# Antibody mutations at the interface with an AsnC family regulator

The target is a bacterial AsnC family transcriptional regulator.

Target sequence: MAISAYALVRISPNKVKTVVQEARKIPGVKVVHPVTGPYDAIIYLEAADMKELGKVILAEIHGLDGVIDTTTCLVVEYD

Starting antibody Fv, numbered sequentially along each chain: VH: QVQLVESGPGRVKPSQTLSLTCTVSGDSNPSKRLGWNWIRQPAGKELEWIGRIYSSELTAYNPSLKSRVTISVDRSKNEFSLTLNSVTAADTAVYFCGRLDRRTYSEYWGQGTLVTVSS VL: AIQMTQSPSTLSASVGDRVTITCRASQDIYDLLAWYQQKPGKAPKLLIYDADNLASGVPTRFSGSGSGTEFTLTISSLQPDDFASYYCQQEKGTVTFGRGTKVEIK

In silico complex, binder last:
């Protein structure tokens, strides 16, 4: 059963395009949109379990050159 | 100078497990942004990507092989390995290990090792 | 799975010719496409990454273009060292190689 999440990412000036391109290569990353507002990109991702989600967020997305920080929002089901 | 060497048996019987090891040397300050790949190429045929493992141990596999393949890393030995289960003659190929530094887009490849699947 | 259709499969050319090789992806891969050169018995060598970026140490006669689903590798003036096989590779999530193009001496 897959886990769905959004990563809200702040990115250094002049690094947004690079981060977007590299994020799209990461397994589990499904959509990457650069955005306006308090964040620079929003990433939709799916993982098989919480361990893999941590690897995608903690190691690969956060480690991209230019990423300042990330905020992770898990998709929840009501009902 | 970074060097990669594949090692393992040259022949594997059908239905058995193919196991290869890639040993990495000459890298005194490895980047955290490394990806380690396995690819293969049957004689006279196209390149086929098998899979990749990252420093985080996140893996990605070729969907056509995913049910049979495992890639792992042993950081203490500076090695990464390939296991392919239930092999057939279709798995006969030259197997290459490769390292991608995602920061610099530098690639290093081994010389390749032939694995023959035959009874 | 993303399929890559590469053409032509074989190309005969002379030194000095302009050579063009194309790849088409079965879905939008943005600019996440690489080009590799391979000579017999050797591992592939990266030429172009992210569609149009020349890899370190690769001669400037090589160039890449395209985005989305259509991509082109161009060799502006073929040299003797360029007779080899060429592969495109997509890297959106997973990796898929094209079937390759063998560039042969005419």
């Amino acid at each position: 059963m897959a886990i769905s999440a959004y990563a809200l990412v702040r990115i250094s000036p002049n690094k947004v395009k690079t981060v977007v391109q590299e994020a799209r290569k990461i397994p589990g990353v499904k959509v990457v949109h650069p955005v306006t507002g308090p964040y620079d990109a929003i990433i939709y991702l799916e993982a098989a379990d919480m361990k893999e989600l941590g690897k995608v967020i903690l190691a690969e997305i956060h480690g991209l050159d230019g990423v300042i920080d990330t905020t992770t929002c898990l998709v929840v089901e009501y009902d | 100078q970074v060097q990669l060497v594949e090692s393992g048996p040259g022949r594997v019987k059908p239905s058995q497990t193919l196991s290869l090891t890639c040993t990495v040397s000459g890298d005194s300050n490895p980047s955290k942004r490394l990806g380690w790949n396995w690819i293969r190429q049957p004689a006279g045929k196209e390149l086929e990507w098998i899979g990749r493992i990252y420093s985080s141990e996140l893996t990605a596999y070729n969907p056509s092989l995913k049910s049979r393949v495992t890639i792992s890393v042993d950081r203490s030995k500076n090695e990464f390995s390939l296991t392919l289960n239930s092999v057939t003659a279709a798995d006969t190929a030259v197997y290459f290990c490769g390292r991608l530094d995602r920061r610099t887009y530098s690639e290093y490849w081994g010389q390749g090792t032939l694995v023959t699947v035959s009874s | 799975a993303i399929q890559m259709t590469q053409s032509p499969s074989t190309l005969s050319a002379s030194v000095g010719d302009r050579v063009t090789i194309t790849c088409r992806a079965s879905q939008d891969i943005y600019d996440l496409l690489a080009w590799y050169q391979q000579k017999p018995g050797k591992a592939p060598k990266l030429l172009i990454y992210d569609a149009d970026n020349l890899a370190s140490g690769v001669p400037t006669r090589f160039s890449g273009s395209g985005s989305g689903t259509e991509f082109t590798l161009t060799i502006s003036s073929l040299q003797p060292d360029d007779f080899a096989s060429y592969y495109c590779q997509q890297e959106k999530g997973t990796v898929t190689f094209g079937r390759g193009t063998k560039v042969e001496i005419k």

All structures and binding effects here are a prediction model's presumably sensible estimates, and none has been measured.

## Around the target's R24 and E60

The first mutant combines light-chain Y30R and K92T. In the starting design, our initial reference, Y30 packs against the target's R24 and K92 only grazes it. The predicted effect is strongly negative. The model cannot place the antibody with confidence, so there are no new contacts to read. An arginine beside R24 could be repelled, but the threonine may also contribute.

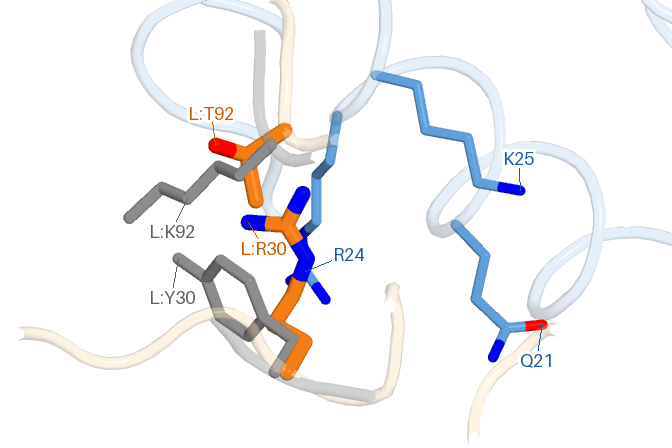
Light-chain Y30R and K92T overlaid on the reference pose near target Q21, R24 and K25, with old side chains gray, new ones orange and target residues blue. Only one of the repeated predictions is pictured each time, with dashes for its possible hydrogen bonds; a bond that most other predictions lack is treated as absent in the text.

Heavy-chain S56N changes a CDR-H2 serine that hydrogen bonds to the target's E60. This has a strongly negative predicted effect. The asparagine still bonds to E60 and also packs against it and A59, so the contacts do not explain the loss. Perhaps the larger side chain fits awkwardly against this helix.

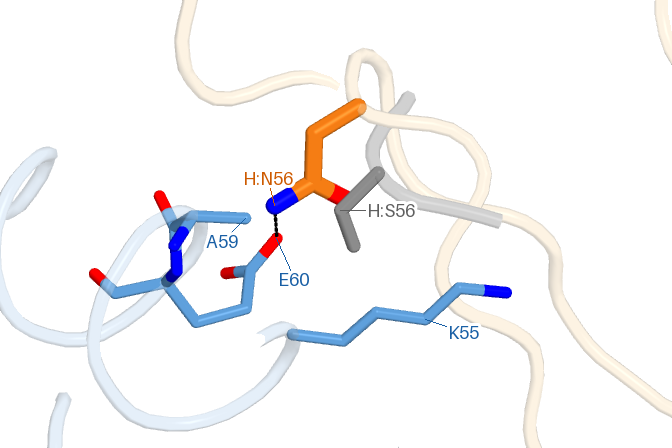
Heavy-chain S56N with target K55, A59 and E60.

Next come light-chain Y30F and D50S. Y30 lies against the target's R24, while D50 forms a salt bridge with K25 but sits near the like-charged E22. The predicted effect is neutral, and the reference stays. F30 keeps the R24 packing, S50 only brushes Q21 and K25, and light-chain D31 gains packing on Q21. The tyrosine hydroxyl looks dispensable, and losing the salt bridge may be offset by relieving the repulsion.

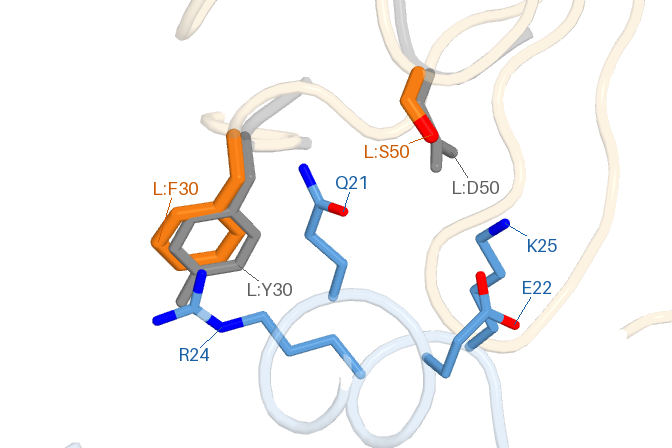
Light-chain D50S and Y30F with target Q21, E22, R24 and K25.

Heavy-chain R103L is paired with light-chain K92L. R103, in CDR-H3, has no stable target contact, and K92, in CDR-L3, hardly reaches the target's R24. Here the predicted effect is positive, and this mutant becomes the reference. L92 packs on R24, L103 lightly touches D65, and heavy-chain R33 gains packing on G63. Leucine can lie along an arginine's hydrocarbon stem without bringing a competing charge, which may explain the gain, though neither mutation is tested alone.

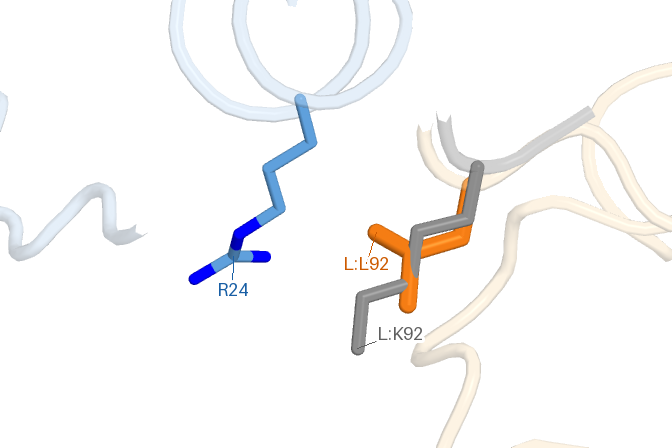
Light-chain K92L beside target R24.

## The heavy-chain loops and their neighbors

Heavy-chain R33Q and Y54R alter CDR-H1 and CDR-H2 together. R33 packs on the target's G63 and hydrogen bonds to its backbone, while Y54 rests against P27 and E60. The pair's predicted effect is strongly negative. No reliable pose emerges. Aromatic rings pack well on proline, so losing Y54 is a plausible cause, as is losing the reach of R33.

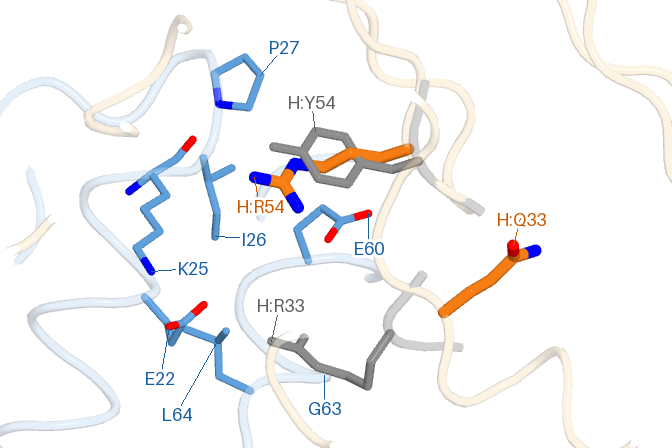
Heavy-chain R33Q and Y54R overlaid on the reference pose near target P27, E60, G63 and L64.

Another mutant carries heavy-chain L58Y and light-chain G93R. L58 packs on the target's P27 and V56, and G93 makes a backbone-to-backbone hydrogen bond with R24. Again the predicted effect is strongly negative. Y58 adds packing on I26 and E52 and bonds to the G28 backbone. R93 keeps the R24 bond and touches P27, but approaches the positive K30. Meanwhile, heavy-chain Y105 loses a hydrogen bond to K25. Added bulk may shift the antibody, and charge repulsion could also play a part.

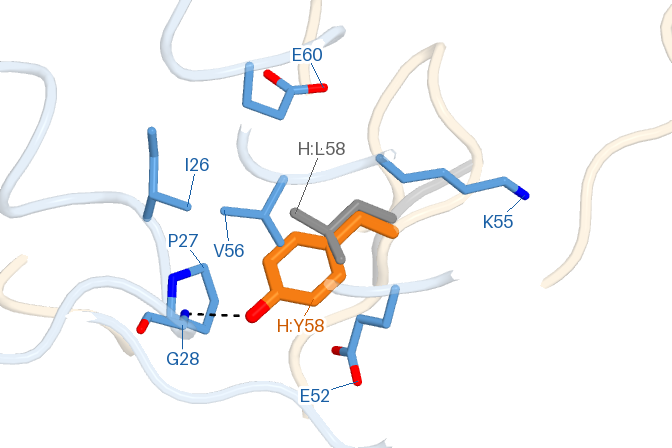
Heavy-chain L58Y with target I26, P27, G28, E52 and V56.

Heavy-chain S56Y and A60M enlarge the serine that bonds to the target's E60 and the alanine that packs on P27. The predicted effect comes out negative. Y56 packs on A59 without the E60 bond, M60 still touches P27, and the bond from heavy-chain Y105 to K25 disappears. The extra packing apparently does not repay the lost polar contacts.

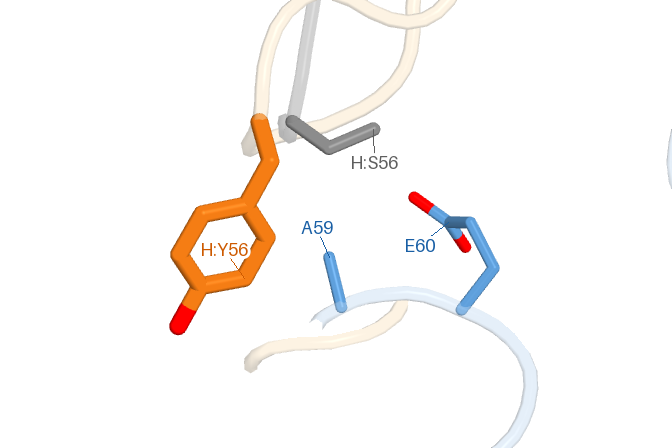
Heavy-chain S56Y with target A59 and E60.

Heavy-chain S106K changes a CDR-H3 residue that has no consistent contact with the target. Its predicted effect is positive, so K106 joins both leucines in the reference. The lysine makes no steady contact either, leaving the gain unexplained. An influence on loop shape or longer-range electrostatics is possible.

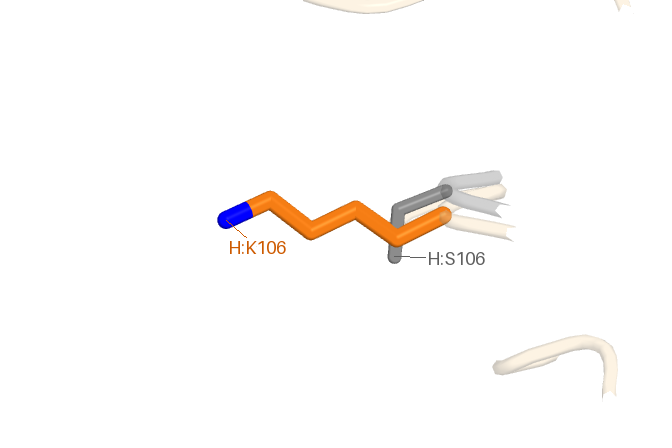
Heavy-chain S106K, with no target residue close enough to be drawn.

Heavy-chain R33K comes with light-chain Y30I. In the current reference, R33 packs on the target's G63 and L64, and Y30 on R24. Together they give a strongly negative predicted effect. K33 packs on G63 and bonds to its backbone but no longer touches L64, while I30 still meets R24. These modest changes do not readily explain the drop. The flat surface of the guanidinium group, the aromatic ring or both may matter.

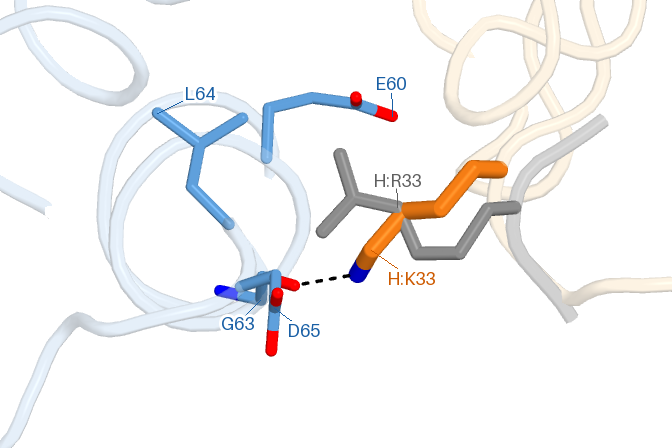
Heavy-chain R33K with target E60, G63, L64 and D65.

Heavy-chain R33T and L58V shorten both side chains. R33 reaches the target's G63 and L64, and L58 covers P27, E52 and V56. For this mutant the predicted effect is also strongly negative. T33 has no lasting contact, and V58 keeps P27 and V56 but trades E52 for K55. In the heavy chain, Y54 gains a bond to the K25 backbone and the S56 backbone gains one to E60, while Y105 loses its K25 bond. This suggests that the interface settles into a less favorable arrangement.

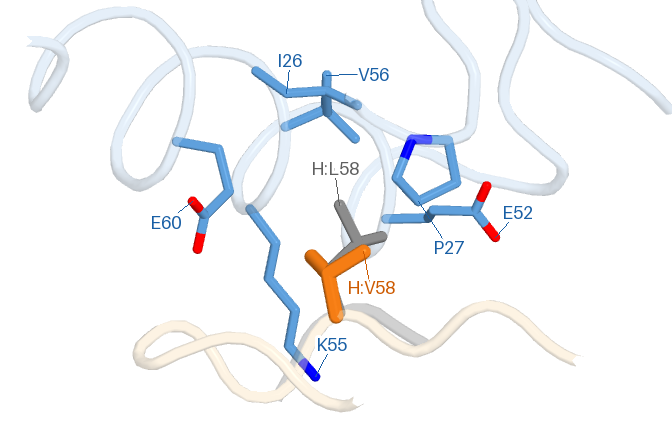
Heavy-chain L58V with target P27, E52, K55 and V56.

Heavy-chain R33W and S56W put tryptophans in place of the arginine lying on the target's G63 and L64 and the serine bonded to E60. The predicted effect is sharply negative. The model finds no trustworthy binding arrangement. Crowding along the target helix is a reasonable guess, although either substitution could be responsible.

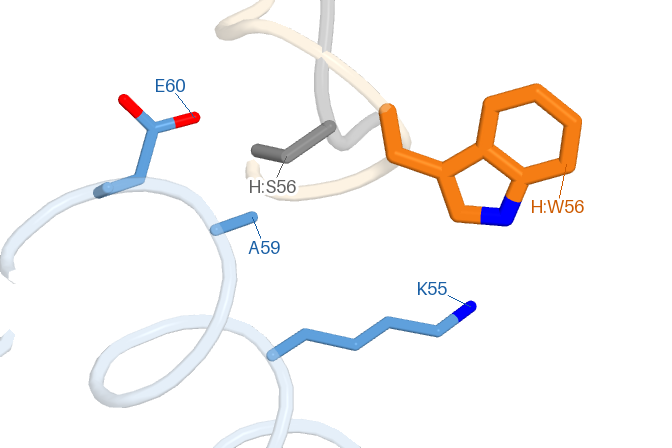
Heavy-chain S56W with target K55, A59 and E60.

## From the Q21–K25 helix across to E60

Heavy-chain W36Y accompanies light-chain D50N. W36 has no stable target contact, while D50, in CDR-L2, pairs with the target's K25 at the cost of sitting near E22. The predicted effect is positive, and both mutations enter the reference. N50 hydrogen bonds to Q21, E22 and K25 and packs on Q21, and light-chain E91 gains a salt bridge with K25. Y36 makes no steady contact.

A neutral amide can both donate and accept hydrogen bonds, which suits neighbors of opposite charge. The earlier serine also removed the charge, but was probably too short to form this network. Still, an indirect contribution from W36Y cannot be excluded.

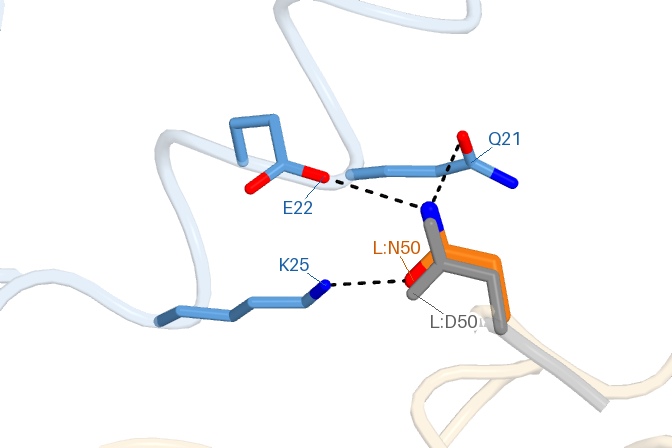
Light-chain D50N with target Q21, E22 and K25.

Now take heavy-chain G35A and Y54F. G35 has no regular contact with the target, and Y54 packs on P27 and E60. The predicted effect is neutral, so neither is kept. A35 stays out of contact, and F54 preserves the packing. Elsewhere in the heavy chain, R33 gains G63 packing, a salt bridge with E60 and a bond to its backbone, while L58 loses contact with K55. The ring at position 54 seems to matter more than its hydroxyl.

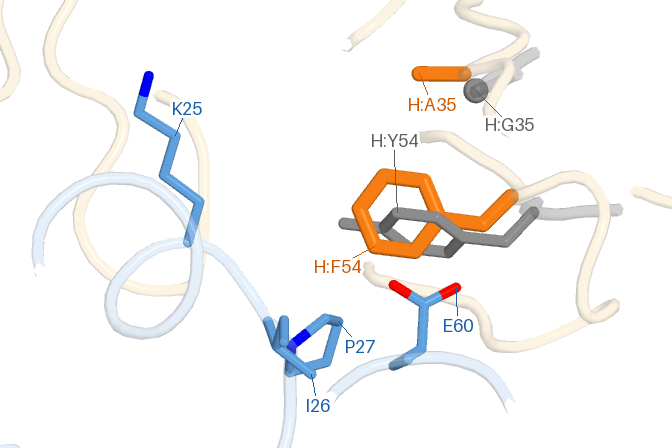
Heavy-chain Y54F and G35A with target K25, I26, P27 and E60.

Light-chain G93R returns on its own, replacing the glycine whose backbone bonds to the target's R24. This time the predicted effect is neutral, and glycine stays. R93 retains that bond, packs on K30 and bonds to its backbone, perhaps balancing the repulsion between their charges. This points toward heavy-chain L58Y as the main problem in the earlier pair, although the reference has changed since then.

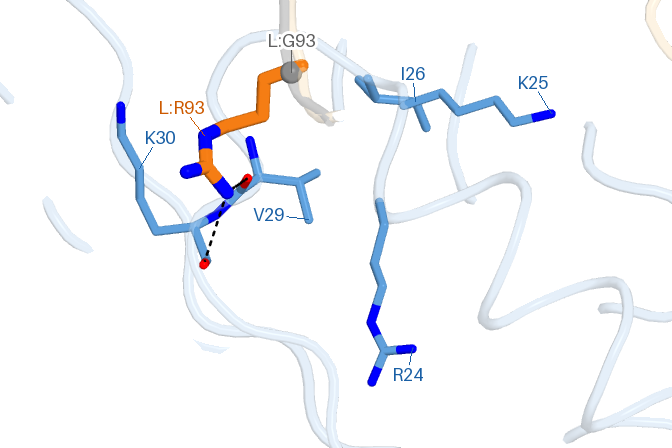
Light-chain G93R with target R24, K25, V29 and K30.

Heavy-chain L103V is combined with light-chain L32M. L103 now packs on the target's D65, and L32, in CDR-L1, sits against Q21, R24 and K25. The result is a negative predicted effect. V103 no longer holds contact with the target, and M32 keeps Q21 and K25 but loses R24. Each mutation gives up some packing, so both may contribute.

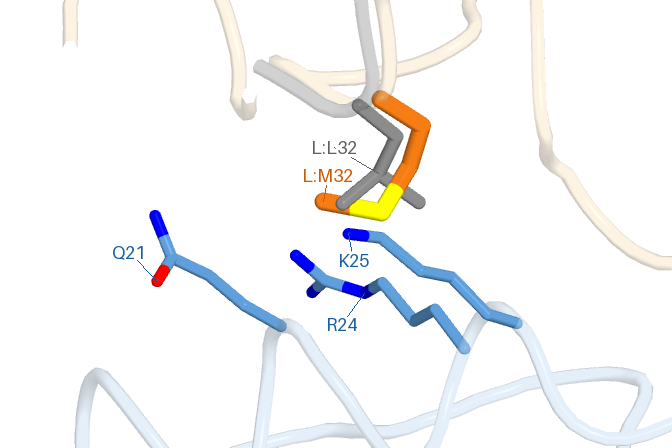
Light-chain L32M with target Q21, R24 and K25.

Heavy-chain S56D puts a carboxylate where the serine hydrogen bonds to the target's E60. Its predicted effect is negative. D56 packs on A59 and E60, but the bond is gone and like charges now sit close together. Repulsion probably contributes, yet neutral asparagine also fared badly, so the broader requirement may be serine's compact hydroxyl.

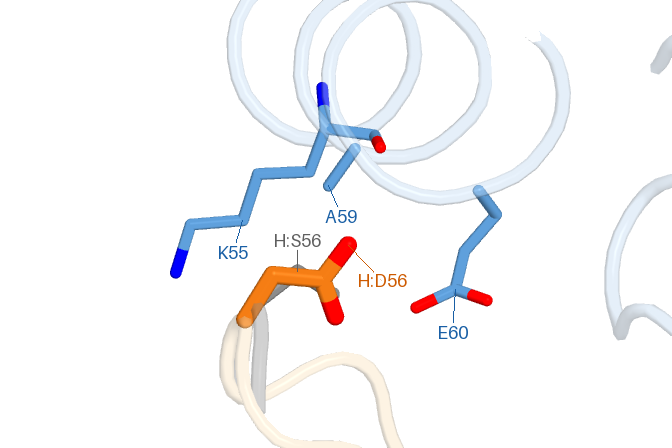
Heavy-chain S56D with target K55, A59 and E60.

## What this target wants from a binder

The best design carries heavy-chain W36Y, R103L and S106K with light-chain D50N and K92L. Its interface is modelled with confidence, and the predicted effect relative to the start is strongly positive.

Final sequence: VH: QVQLVESGPGRVKPSQTLSLTCTVSGDSNPSKRLGYNWIRQPAGKELEWIGRIYSSELTAYNPSLKSRVTISVDRSKNEFSLTLNSVTAADTAVYFCGRLDRLTYKEYWGQGTLVTVSS VL: AIQMTQSPSTLSASVGDRVTITCRASQDIYDLLAWYQQKPGKAPKLLIYNADNLASGVPTRFSGSGSGTEFTLTISSLQPDDFASYYCQQELGTVTFGRGTKVEIK

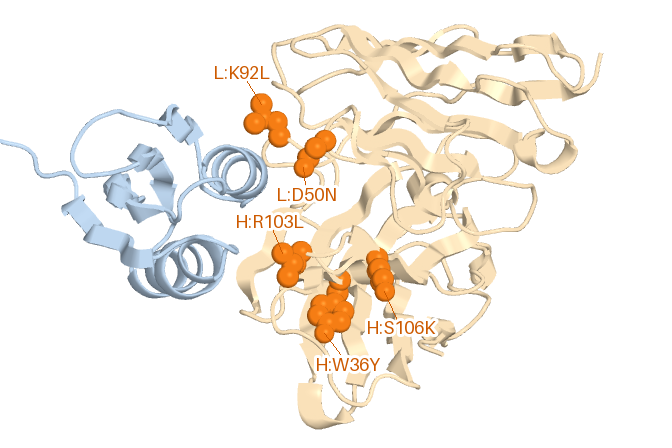
The final complex, with the target pale blue, the antibody pale orange and side chains that differ from the start shown as orange spheres.

Along the target's Q21–K25 helix, the predictions favor nonpolar packing beside well-matched polar groups. Around R24, that means an aromatic ring at light-chain 30, leucines at 32 and 92, and the backbone hydrogen bond from 93. Light-chain N50 supplies an amide between Q21, E22 and K25, supported by light-chain D31 at Q21, light-chain E91 at K25, and heavy-chain Y105 at E22 and K25.

Around the target's P27 and E60, the favored heavy chain has an aromatic ring at 54, serine at 56, leucine at 58 and alanine at 60. R102 forms a salt bridge with E60, though it is never varied, and L103 packs on D65. Heavy-chain K106 is favored despite lacking direct contact. Heavy-chain R33 is worth keeping because every mutant replacing it fares much worse, with the caveats that each carries another mutation and that R33 is not a steady contact in the final model.

The predictions argue against enlarging heavy-chain S56, resizing heavy-chain L58, or placing acidic groups beside the target's E22 or E60 and basic ones beside R24. Much of this evidence comes from paired mutations and remains tentative. Extra contacts alone are a poor guide, since several mutants gain them and still have a negative predicted effect.